# Editing an antibody Fv against FliW

The surface this Fv covered on the bacterial flagellar assembly factor FliW combined a hydrophobic stretch, flanked by lysine and arginine, with a more polar area rich in glutamate. The light chain lay mainly against the first and the heavy chain against the second, with CDR-H3 spanning both.

Target: MKFVNQLIGEIEVSNEKVIDFPHGIIGFENHKKFAIVNNTNYKPFCWLISLDQNDFAIPVVNPFLLIREYHKQFPRELMEELKENESNYEVLCVVNPKGSNGSVTLNLKGPILIDYIKQEGRQIILTAEILSVSYPLN

Starting Fv: VH: EVQLLESGGGLVQPGGSLRLTCATSGFTFNQISMSWVRQAPGKGLEWVSSYRIRQIDIYYADSVKGRFTISRDNSKSTLSLHMNSLRAEDSALYFCAKDEMTIMNPELIDSWGQGTLVTVSS VL: DIQMTQSPSTLSASVGDRVTITCRASQSVFYTLAWYQQKPGKAPKLLIYTADELQSGVPSRFSGSGSGTEFTLTISSLQPDDFATYYCQHPGIPPYTFGQGTKVEIK

Predicted complex (target, then binder):
């Protein structure tokens, strides 16, 4: 199906690309359905595009490509569970392109887990004090 | 043990068509992204096409867009490359490749077949 | 598209030498860089992923480093089995781009 997002333009979204967020994303709770659209201009970043409203898209990235040893901040039991069917899942972090002093920042406390088999996303809240909701990438 | 076996290469005239097939075993085919990569004689590696499973996305190199079609058959655990309007510059050894589908190393080619040779006569 | 440029194109070395190959990306790819080894008549073999992680079964004399736009593959003490062509590659969202290759030859 075709969907028009004011920030990204017209996109093709098949039903198998729709990701449900039953509990939403903190700060964006009025958005429950998303699609992931690849951003070929700024790899490895992608767009998480709301299908509920046409004026919302947020950049996301697999944090393991950027932050060494970030996986150690995840609960061990969760990581073990994910590794049993690892090809089903993806972990993404929300990117803020307009952070303080113009820095691009990454929310390391609230990673998003995508389950591609269920077509569901949920936000995981990590508790380690060293993690930042505004980690600078520069 | 992961096995990837390409077939369907051969000699073809310019403008002709071929269908390459990659038979696979040793992994769960329908959960793993796969690619075609080619190598012209004496030249480097050139990515051709990918079939990504997670977002069900299909990608082509600009040099082959509109002429080549990647497909997969989950019931036979096979990847195919349908090549049309072949040109001399398409002559190469064509490798089938699979990704390691981990949460920390997504979209990383970790296994390759031995390749099938395509020669487009001048 | 991201361009991957390797240097040198060809390198002559003796057994026991330290060998360094570089790869430059036309824009930042962070740590998303892999290195492959290809021996004559063989399929490529993954050596290094995420810039500096060794693939299982790869000898420890191989190492990778770098991030962003500049990356290095190092062989600390060259062995006879290491004479091959080496490619860098940016994995992730296609298009995948390979460097043009570096042939390591016996001196």
């Amino acid at each position: 199906m075709k969907f028009v997002n004011q920030l990204i333009g017209e996109i093709e979204v098949s039903n198998e690309k729709v990701i449900d967020f039953p509990h939403g994303i903190i700060g964006f709770e009025n958005h429950k359905k998303f699609a992931i659209v690849n951003n070929t201009n700024y790899k490895p970043f992608c767009w998480l595009i709301s299908l509920d409203q046409n004026d919302f898209a947020i950049p996301v990235v697999n944090p393991f490509l950027l932050i060494r040893e970030y996986h150690k901040q995840f609960p061990r039991e969760l990581m073990e569970e994910l590794k049993e069917n690892e090809s089903n899942y993806e972990v993404l972090c929300v990117v803020n392109p307009k952070g303080s002093n113009g820095s691009v920042t990454l929310n390391l406390k609230g990673p998003i887990l995508i389950d591609y088999i269920k077509q569901e996303g949920r936000q995981i809240i990590l508790t380690a004090e060293i993690l930042s909701v505004s980690y600078p990438l520069n | 043990e992961v096995q990837l076996l390409e077939s369907g290469g051969g000699l073809v005239q310019p403008g002709g068509s071929l269908r390459l097939t990659c038979a696979t075993s040793g992994f769960t085919f329908n959960q793993i992204s796969m690619s075609w990569v080619r190598q012209a004689p004496g030249k480097g590696l050139e990515w051709v096409s990918s079939y990504r499973i997670r977002q069900i996305d299909i990608y082509y190199a600009d040099s082959v867009k509109g002429r080549f079609t990647i497909s997969r058959d989950n019931s036979k655990s096979t990847l195919s490359l349908h090549m049309n309007s072949l040109r001399a510059e398409d002559s190469a050894l064509y490798f089938c490749a699979k990704d390691e589908m981990t949460i920390m190393n997504p979209e990383l080619i970790d296994s390759w077949g031995q390749g099938t040779l395509v020669t487009v006569s001048s | 598209d991201i361009q991957m440029t390797q240097s040198p194109s060809t390198l002559s070395a003796s057994v026991g030498d330290r060998v360094t190959i570089t790869c430059r990306a036309s824009q930042s790819v962070f740590y998303t860089l892999a290195w492959y080894q290809q021996k004559p008549g063989k399929a490529p073999k993954l050596l290094i992923y995420t810039a500096d992680e060794l693939q299982s079964g790869v000898p420890s004399r191989f190492s990778g480093s770098g991030s962003g736009t500049e990356f290095t593959l190092t062989i600390s003490s060259l062995q006879p089995d290491d004479f091959a062509t080496y490619y860098c590659q940016h994995p992730g969202i296609p298009p995948y781009t390979f460097g043009q290759g570096t042939k390591v030859e016996i001196k």

All structures and binding changes here were computed, and none was measured in the lab. Numbering is sequential along each chain, not an antibody scheme. Binder residues are labelled heavy or light, and unlabelled residues are FliW's. Each candidate was compared with the parent sequence, meaning the best design up to that point.

## The heavy loops and the polar surface

The candidate bearing heavy p.Arg54Met was predicted to engage FliW far less tightly than the parent sequence. In CDR-H2, the arginine had hydrogen-bonded to the Tyr89 backbone and rested against Tyr116. Methionine still reached Tyr116, adding a bond through its own backbone, but lost Tyr89, as did heavy Ile103. The site probably needed arginine's hydrogen-bond donors.

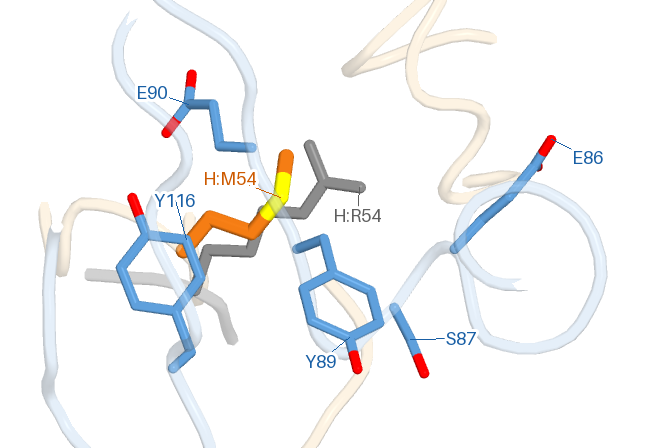
Heavy p.Arg54Met near Tyr89 and Tyr116, with the old side chain gray, the new one orange and FliW residues blue. Only one of the repeated predictions is pictured each time, with dashes for its possible hydrogen bonds; the discussion ignores those that don't recur across predictions.

Next door, heavy p.Gln55Pro roughly matched the parent sequence in predicted binding and was not kept. Proline gave up glutamine's hydrogen bonds to Glu90 and Tyr116 and lay against Ile36 and Tyr116, so nonpolar contact may have offset the loss.

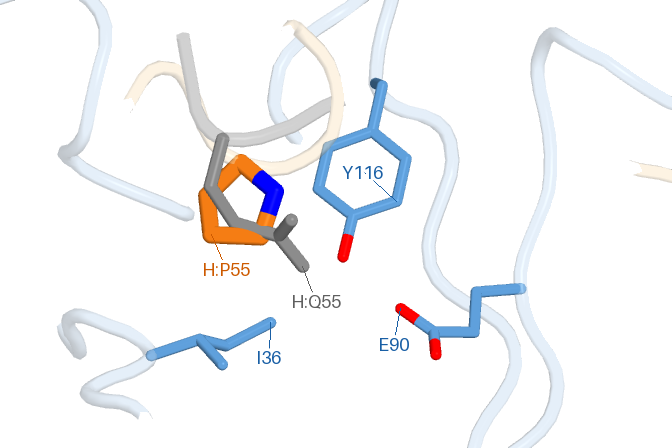
Heavy p.Gln55Pro with Ile36, Glu90 and Tyr116.

Heavy p.Arg52Asn left the Fv an about equally good binder in the model and was not carried forward. This CDR-H2 arginine had only grazed Asn38, and asparagine found no lasting partner, suggesting there was little to lose.

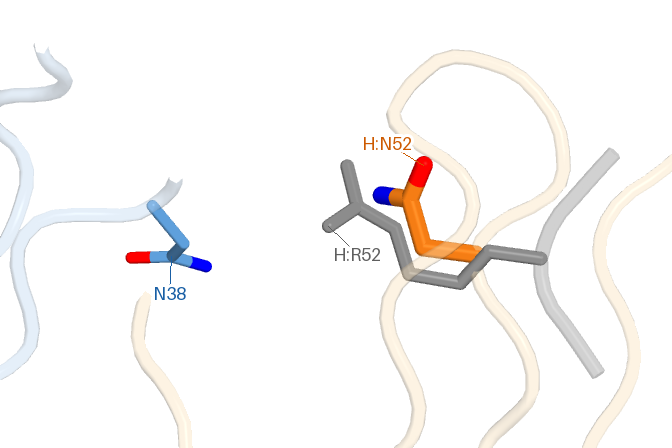
Heavy p.Arg52Asn beside Asn38.

With heavy p.Pro106Lys in CDR-H3, the Fv was expected to bind about as tightly as the parent sequence, which stayed unchanged. Proline had skimmed Asn62 and Leu65, while lysine made no consistent contact. Heavy Ile103 lost Met79, as in the previous two candidates, apparently without cost.

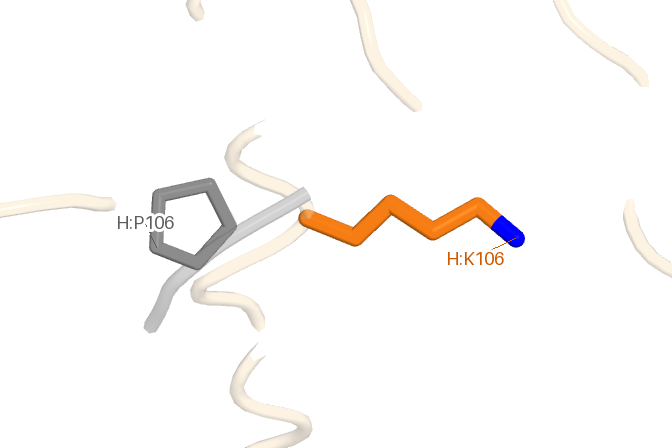
Heavy p.Pro106Lys, with the old binder overlaid on the new pose and no FliW residue close enough to draw.

## The light loops from Lys43 to Arg68

The candidate carrying heavy p.Ile56Val/p.Tyr59Phe and light p.Phe30Leu/p.Tyr31Phe fell far short of the parent sequence in predicted binding. In CDR-H2, the shorter valine lost Glu16, and removing the tyrosine hydroxyl removed a hydrogen bond to Asn38. In CDR-L1, leucine kept Leu66 but lost Pro44 and Phe45, while light Phe31 retained Arg68 and traded Leu65 and Leu66 for Ile67. No single edit could be blamed.

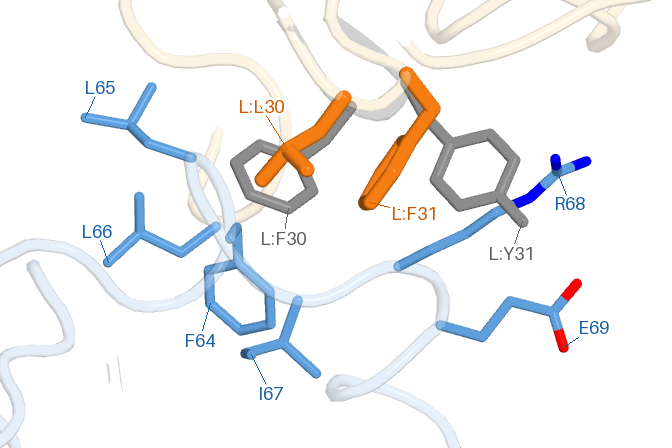
Light p.Phe30Leu/p.Tyr31Phe along Phe64 to Glu69, with the old binder overlaid on the new pose.

Heavy p.Pro106Leu with light p.Phe30Met/p.Tyr31Val/p.Thr50Val made a far weaker predicted binder. The proline and threonine had been marginal contacts, whereas the two CDR-L1 rings had covered Pro44, Phe45, Leu65, Leu66 and Arg68. Losing those rings was a plausible cause, but the complex was too uncertain to read new contacts from.

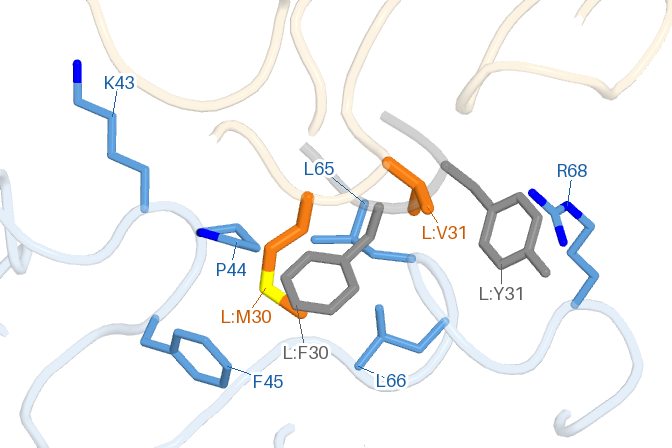
Light p.Phe30Met/p.Tyr31Val near Pro44, Phe45, Leu65, Leu66 and Arg68.

The Fv bearing heavy p.Arg52Gly and light p.Gln27Leu/p.His90Tyr/p.Pro95Thr was modelled as binding much less tightly than the parent sequence. The first two edits removed only glancing contacts with Asn38 and Asn41. In CDR-L3, both new residues still held Lys43, and tyrosine added a bond to its backbone. These local changes did not explain the drop, although heavy Arg54 also lost Tyr89 and Tyr116.

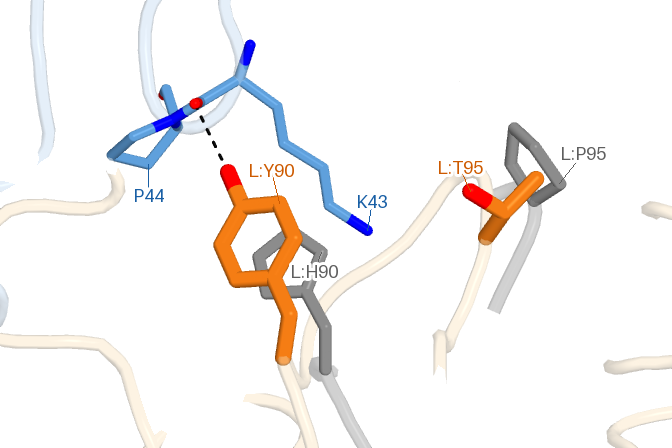
Light p.His90Tyr/p.Pro95Thr with Lys43 and Pro44.

Light p.Thr32Asn outperformed the parent sequence in predicted binding and was carried forward. Threonine and asparagine both sat against Leu65 from CDR-L1, so the contacts offered no clear reason. Asparagine's amide reaches farther than threonine's hydroxyl and may have better suited the nearby target backbone.

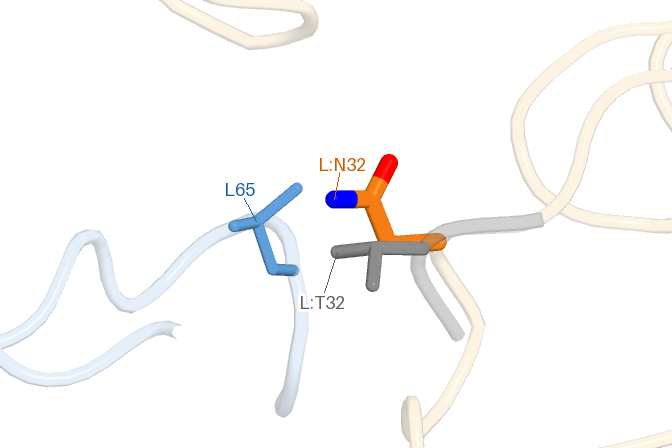
Light p.Thr32Asn beside Leu65.

On that new parent sequence, light p.Phe30His left a much weaker binder in the prediction. Histidine retained Leu66 but lost Pro44 and Phe45, just as leucine had, and heavy Asp57 lost its salt bridge to Lys17. A smaller, more polar ring probably fitted this hydrophobic patch poorly.

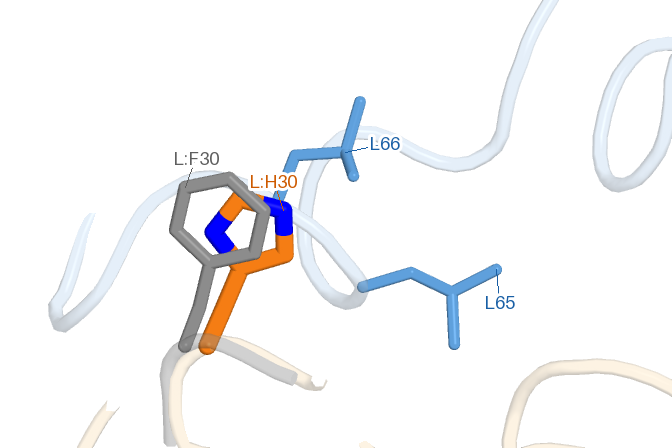
Light p.Phe30His near Leu65 and Leu66, with the old binder overlaid on the new pose.

## Around Glu86, Ser87 and the Asn38 strand

With heavy p.Gln31Asp, the Fv was computed to engage FliW about as tightly as the parent sequence, and the edit was not kept. The CDR-H1 glutamine had hydrogen-bonded to Ser87, which the shorter aspartate hardly reached. Those bonds seemed dispensable.

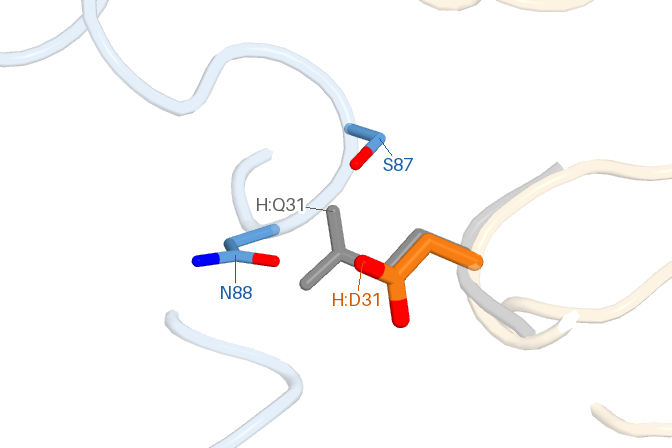
Heavy p.Gln31Asp with Ser87 and Asn88.

Heavy p.Thr102Val underperformed the parent sequence by a wide margin in predicted binding. Both CDR-H3 residues lay against Glu86, but valine put a methyl in place of a hydroxyl, perhaps an unfavorable swap beside an acidic residue. Elsewhere, heavy Arg54 lost a hydrogen bond to the Ser87 backbone, and heavy Asp57 lost one to Asn38.

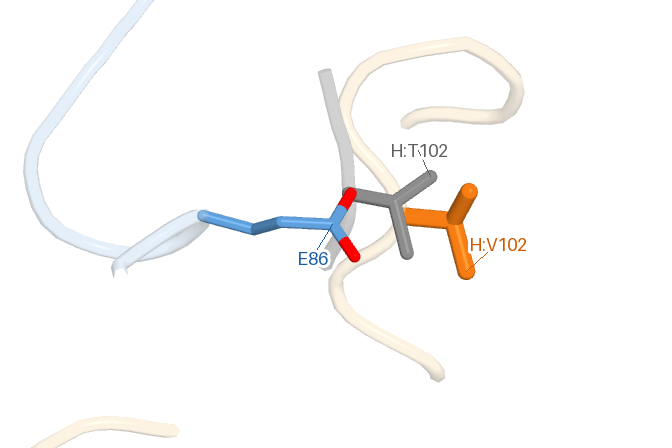
Heavy p.Thr102Val beside Glu86.

Heavy p.Ile32Leu/p.Gln55Asn/p.Asp57Phe/p.Pro106Lys gave a weaker predicted binder. The first and last positions had little contact before or after. Asparagine touched Tyr116 without glutamine's hydrogen bonds to it and Asn38. Phenylalanine spread over Ile36, Val37, Asn38 and Cys46 but gave up aspartate's Lys17 salt bridge and Asn38 hydrogen bond. The added packing apparently did not repay the combined losses.

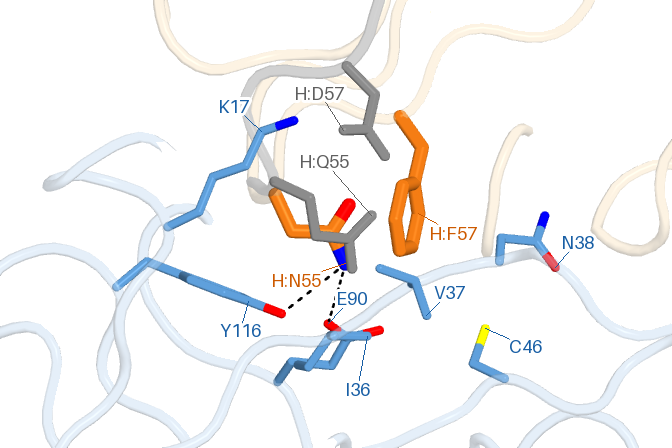
Heavy p.Gln55Asn/p.Asp57Phe near Lys17, Ile36, Asn38, Cys46 and Tyr116.

## The Phe64 to His71 stretch and its neighbors

The candidate bearing light p.Tyr31Arg was expected to hold FliW about as tightly as the parent sequence and was not adopted. Tyrosine had leaned on Leu66 and Arg68. Arginine kept Arg68 and gained a backbone-to-backbone hydrogen bond with Leu65, which may have balanced the cost of bringing two positive charges together.

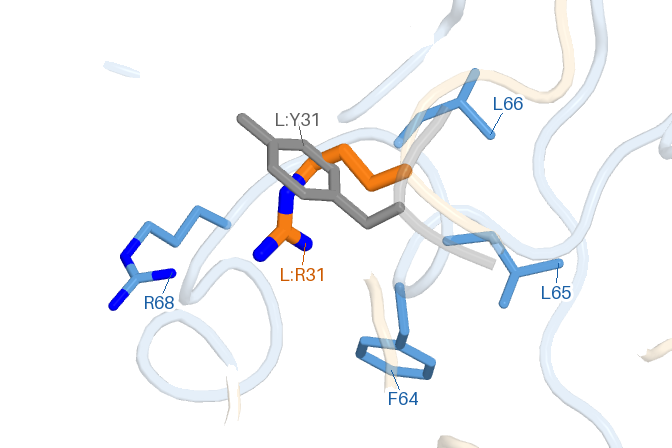
Light p.Tyr31Arg with Leu65, Leu66 and Arg68.

Heavy p.Pro106Glu trailed the parent sequence in modelled binding. Where proline had just brushed Asn62, glutamate met Leu65 and came close to Glu90. Since lysine alone had been tolerated here, charge repulsion seemed a likelier cause than the loss of proline.

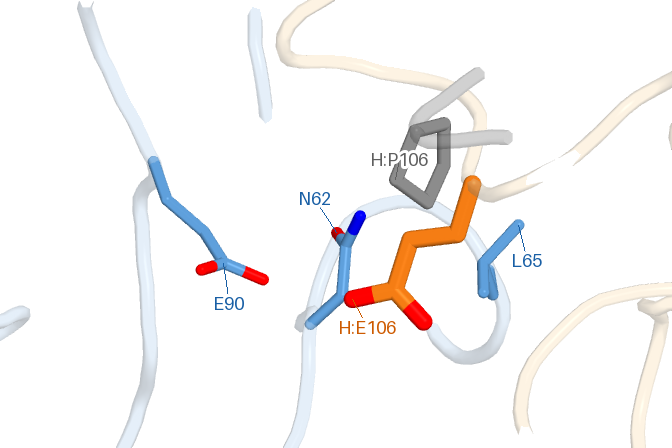
Heavy p.Pro106Glu with Asn62, Leu65 and Glu90.

Light p.Glu53Trp left the Fv a far weaker binder by prediction. The CDR-L2 glutamate had formed a salt bridge with Arg68, which the bulky, neutral tryptophan scarcely contacted. CDR-L3 also lost backbone hydrogen bonds to Lys43, so the damage may have extended beyond the missing charge pair.

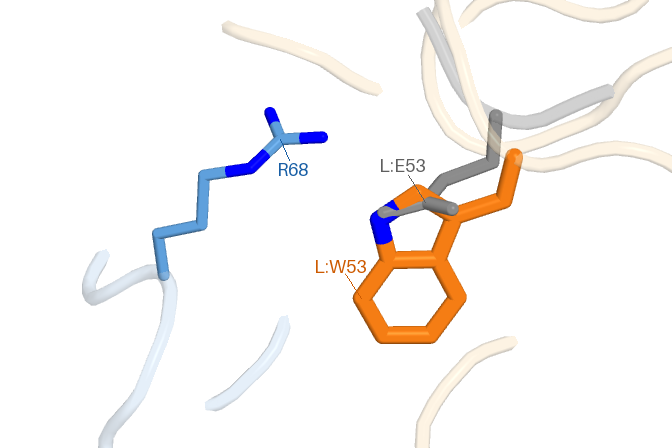
Light p.Glu53Trp beside Arg68.

With heavy p.Asp57Gln/p.Ile103Tyr and light p.Tyr31Leu/p.Ile93Tyr, the Fv was predicted to bind less tightly than the parent sequence. Heavy Gln57 kept the Asn38 bond but had no charge to pair with Lys17. Heavy Tyr103 occupied isoleucine's site among Phe64, Leu82, Tyr89 and Val91, yet lost the backbone hydrogen bonds to Asn62 and Glu86. Light Leu31 exchanged Arg68 for Leu65, and light Tyr93 lay on Lys43 and Pro44 without the former backbone bond to Lys43. Their effects could not be separated.

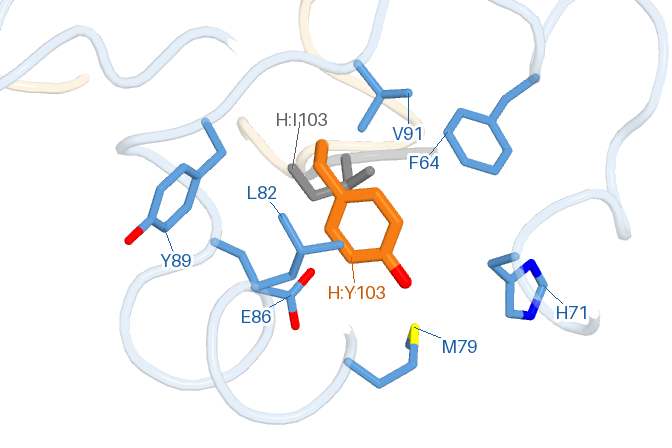
Heavy p.Ile103Tyr among Phe64, Leu82, Glu86, Tyr89 and Val91.

The candidate carrying heavy p.Met101Ala/p.Thr102Ser/p.Met104Arg and light p.Gly92Phe surpassed the parent sequence in predicted binding, and all four edits were kept. In CDR-H3, the smaller alanine and serine reduced packing against Ser87 and Glu86 to faint contact, though serine preserved a hydroxyl. Arginine lay along Phe64 and His71 as methionine had, and added a hydrogen bond to His71. In CDR-L3, where glycine had made no stable contact, phenylalanine covered Pro44, Leu65 and Leu66. Either new interaction could have helped, but neither edit was tried alone.

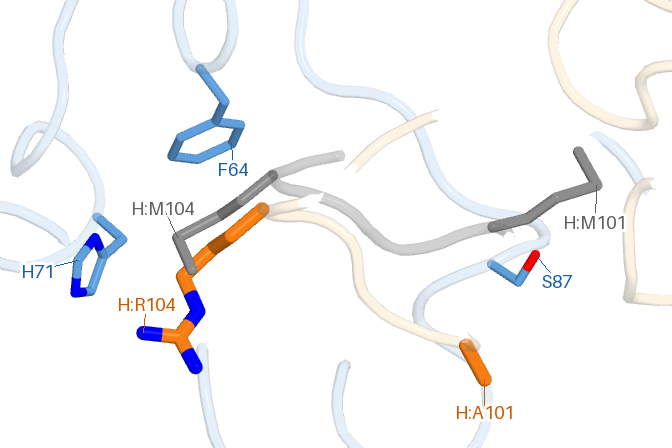
Heavy p.Met101Ala/p.Met104Arg with Phe64, His71 and Ser87.

## The whole interface

The best design combined heavy p.Met101Ala/p.Thr102Ser/p.Met104Arg with light p.Thr32Asn/p.Gly92Phe. It was predicted to bind better than the starting Fv, with a confidently modelled interface.

Final Fv: VH: EVQLLESGGGLVQPGGSLRLTCATSGFTFNQISMSWVRQAPGKGLEWVSSYRIRQIDIYYADSVKGRFTISRDNSKSTLSLHMNSLRAEDSALYFCAKDEASIRNPELIDSWGQGTLVTVSS VL: DIQMTQSPSTLSASVGDRVTITCRASQSVFYNLAWYQQKPGKAPKLLIYTADELQSGVPSRFSGSGSGTEFTLTISSLQPDDFATYYCQHPFIPPYTFGQGTKVEIK

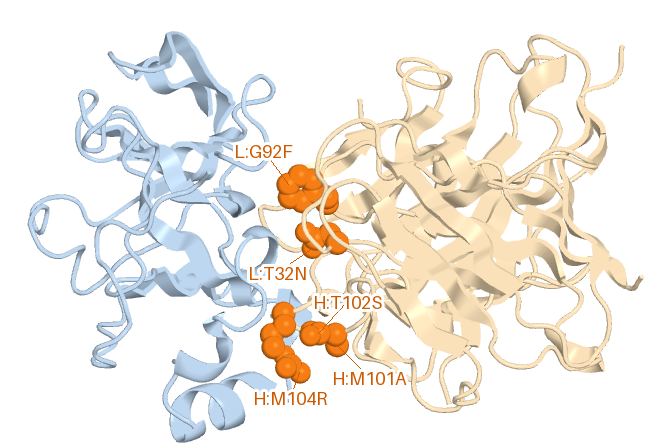
The final complex, with FliW pale blue, the Fv pale orange and side chains that differ from the start as orange spheres.

On the polar side, the predictions favored heavy Arg54, which in the final model bonded to the backbone of Glu86, Ser87 and Tyr89. They also appeared to favor a small hydroxyl side chain at heavy 102. Heavy Asp57 and Ile103 looked worth keeping, though they were only replaced alongside other edits.

Around Leu65 and Leu66, the predictions favored phenylalanine at light 30 and asparagine at light 32, which ended up bonded to the Leu65 backbone. An aromatic ring at light 92 and arginine at heavy 104 were supported only as part of a group. Acidic CDR-L2 residues suited Arg68, although in the final model light Asp52 held that salt bridge without light Glu53.

The models argued against methionine at heavy 54, valine at heavy 102, a negative charge at heavy 106, a smaller or more polar residue at light 30, and tryptophan at light 53. Heavy 31, 52 and 55 and light 31 each tolerated the single edit tried there, without a predicted gain.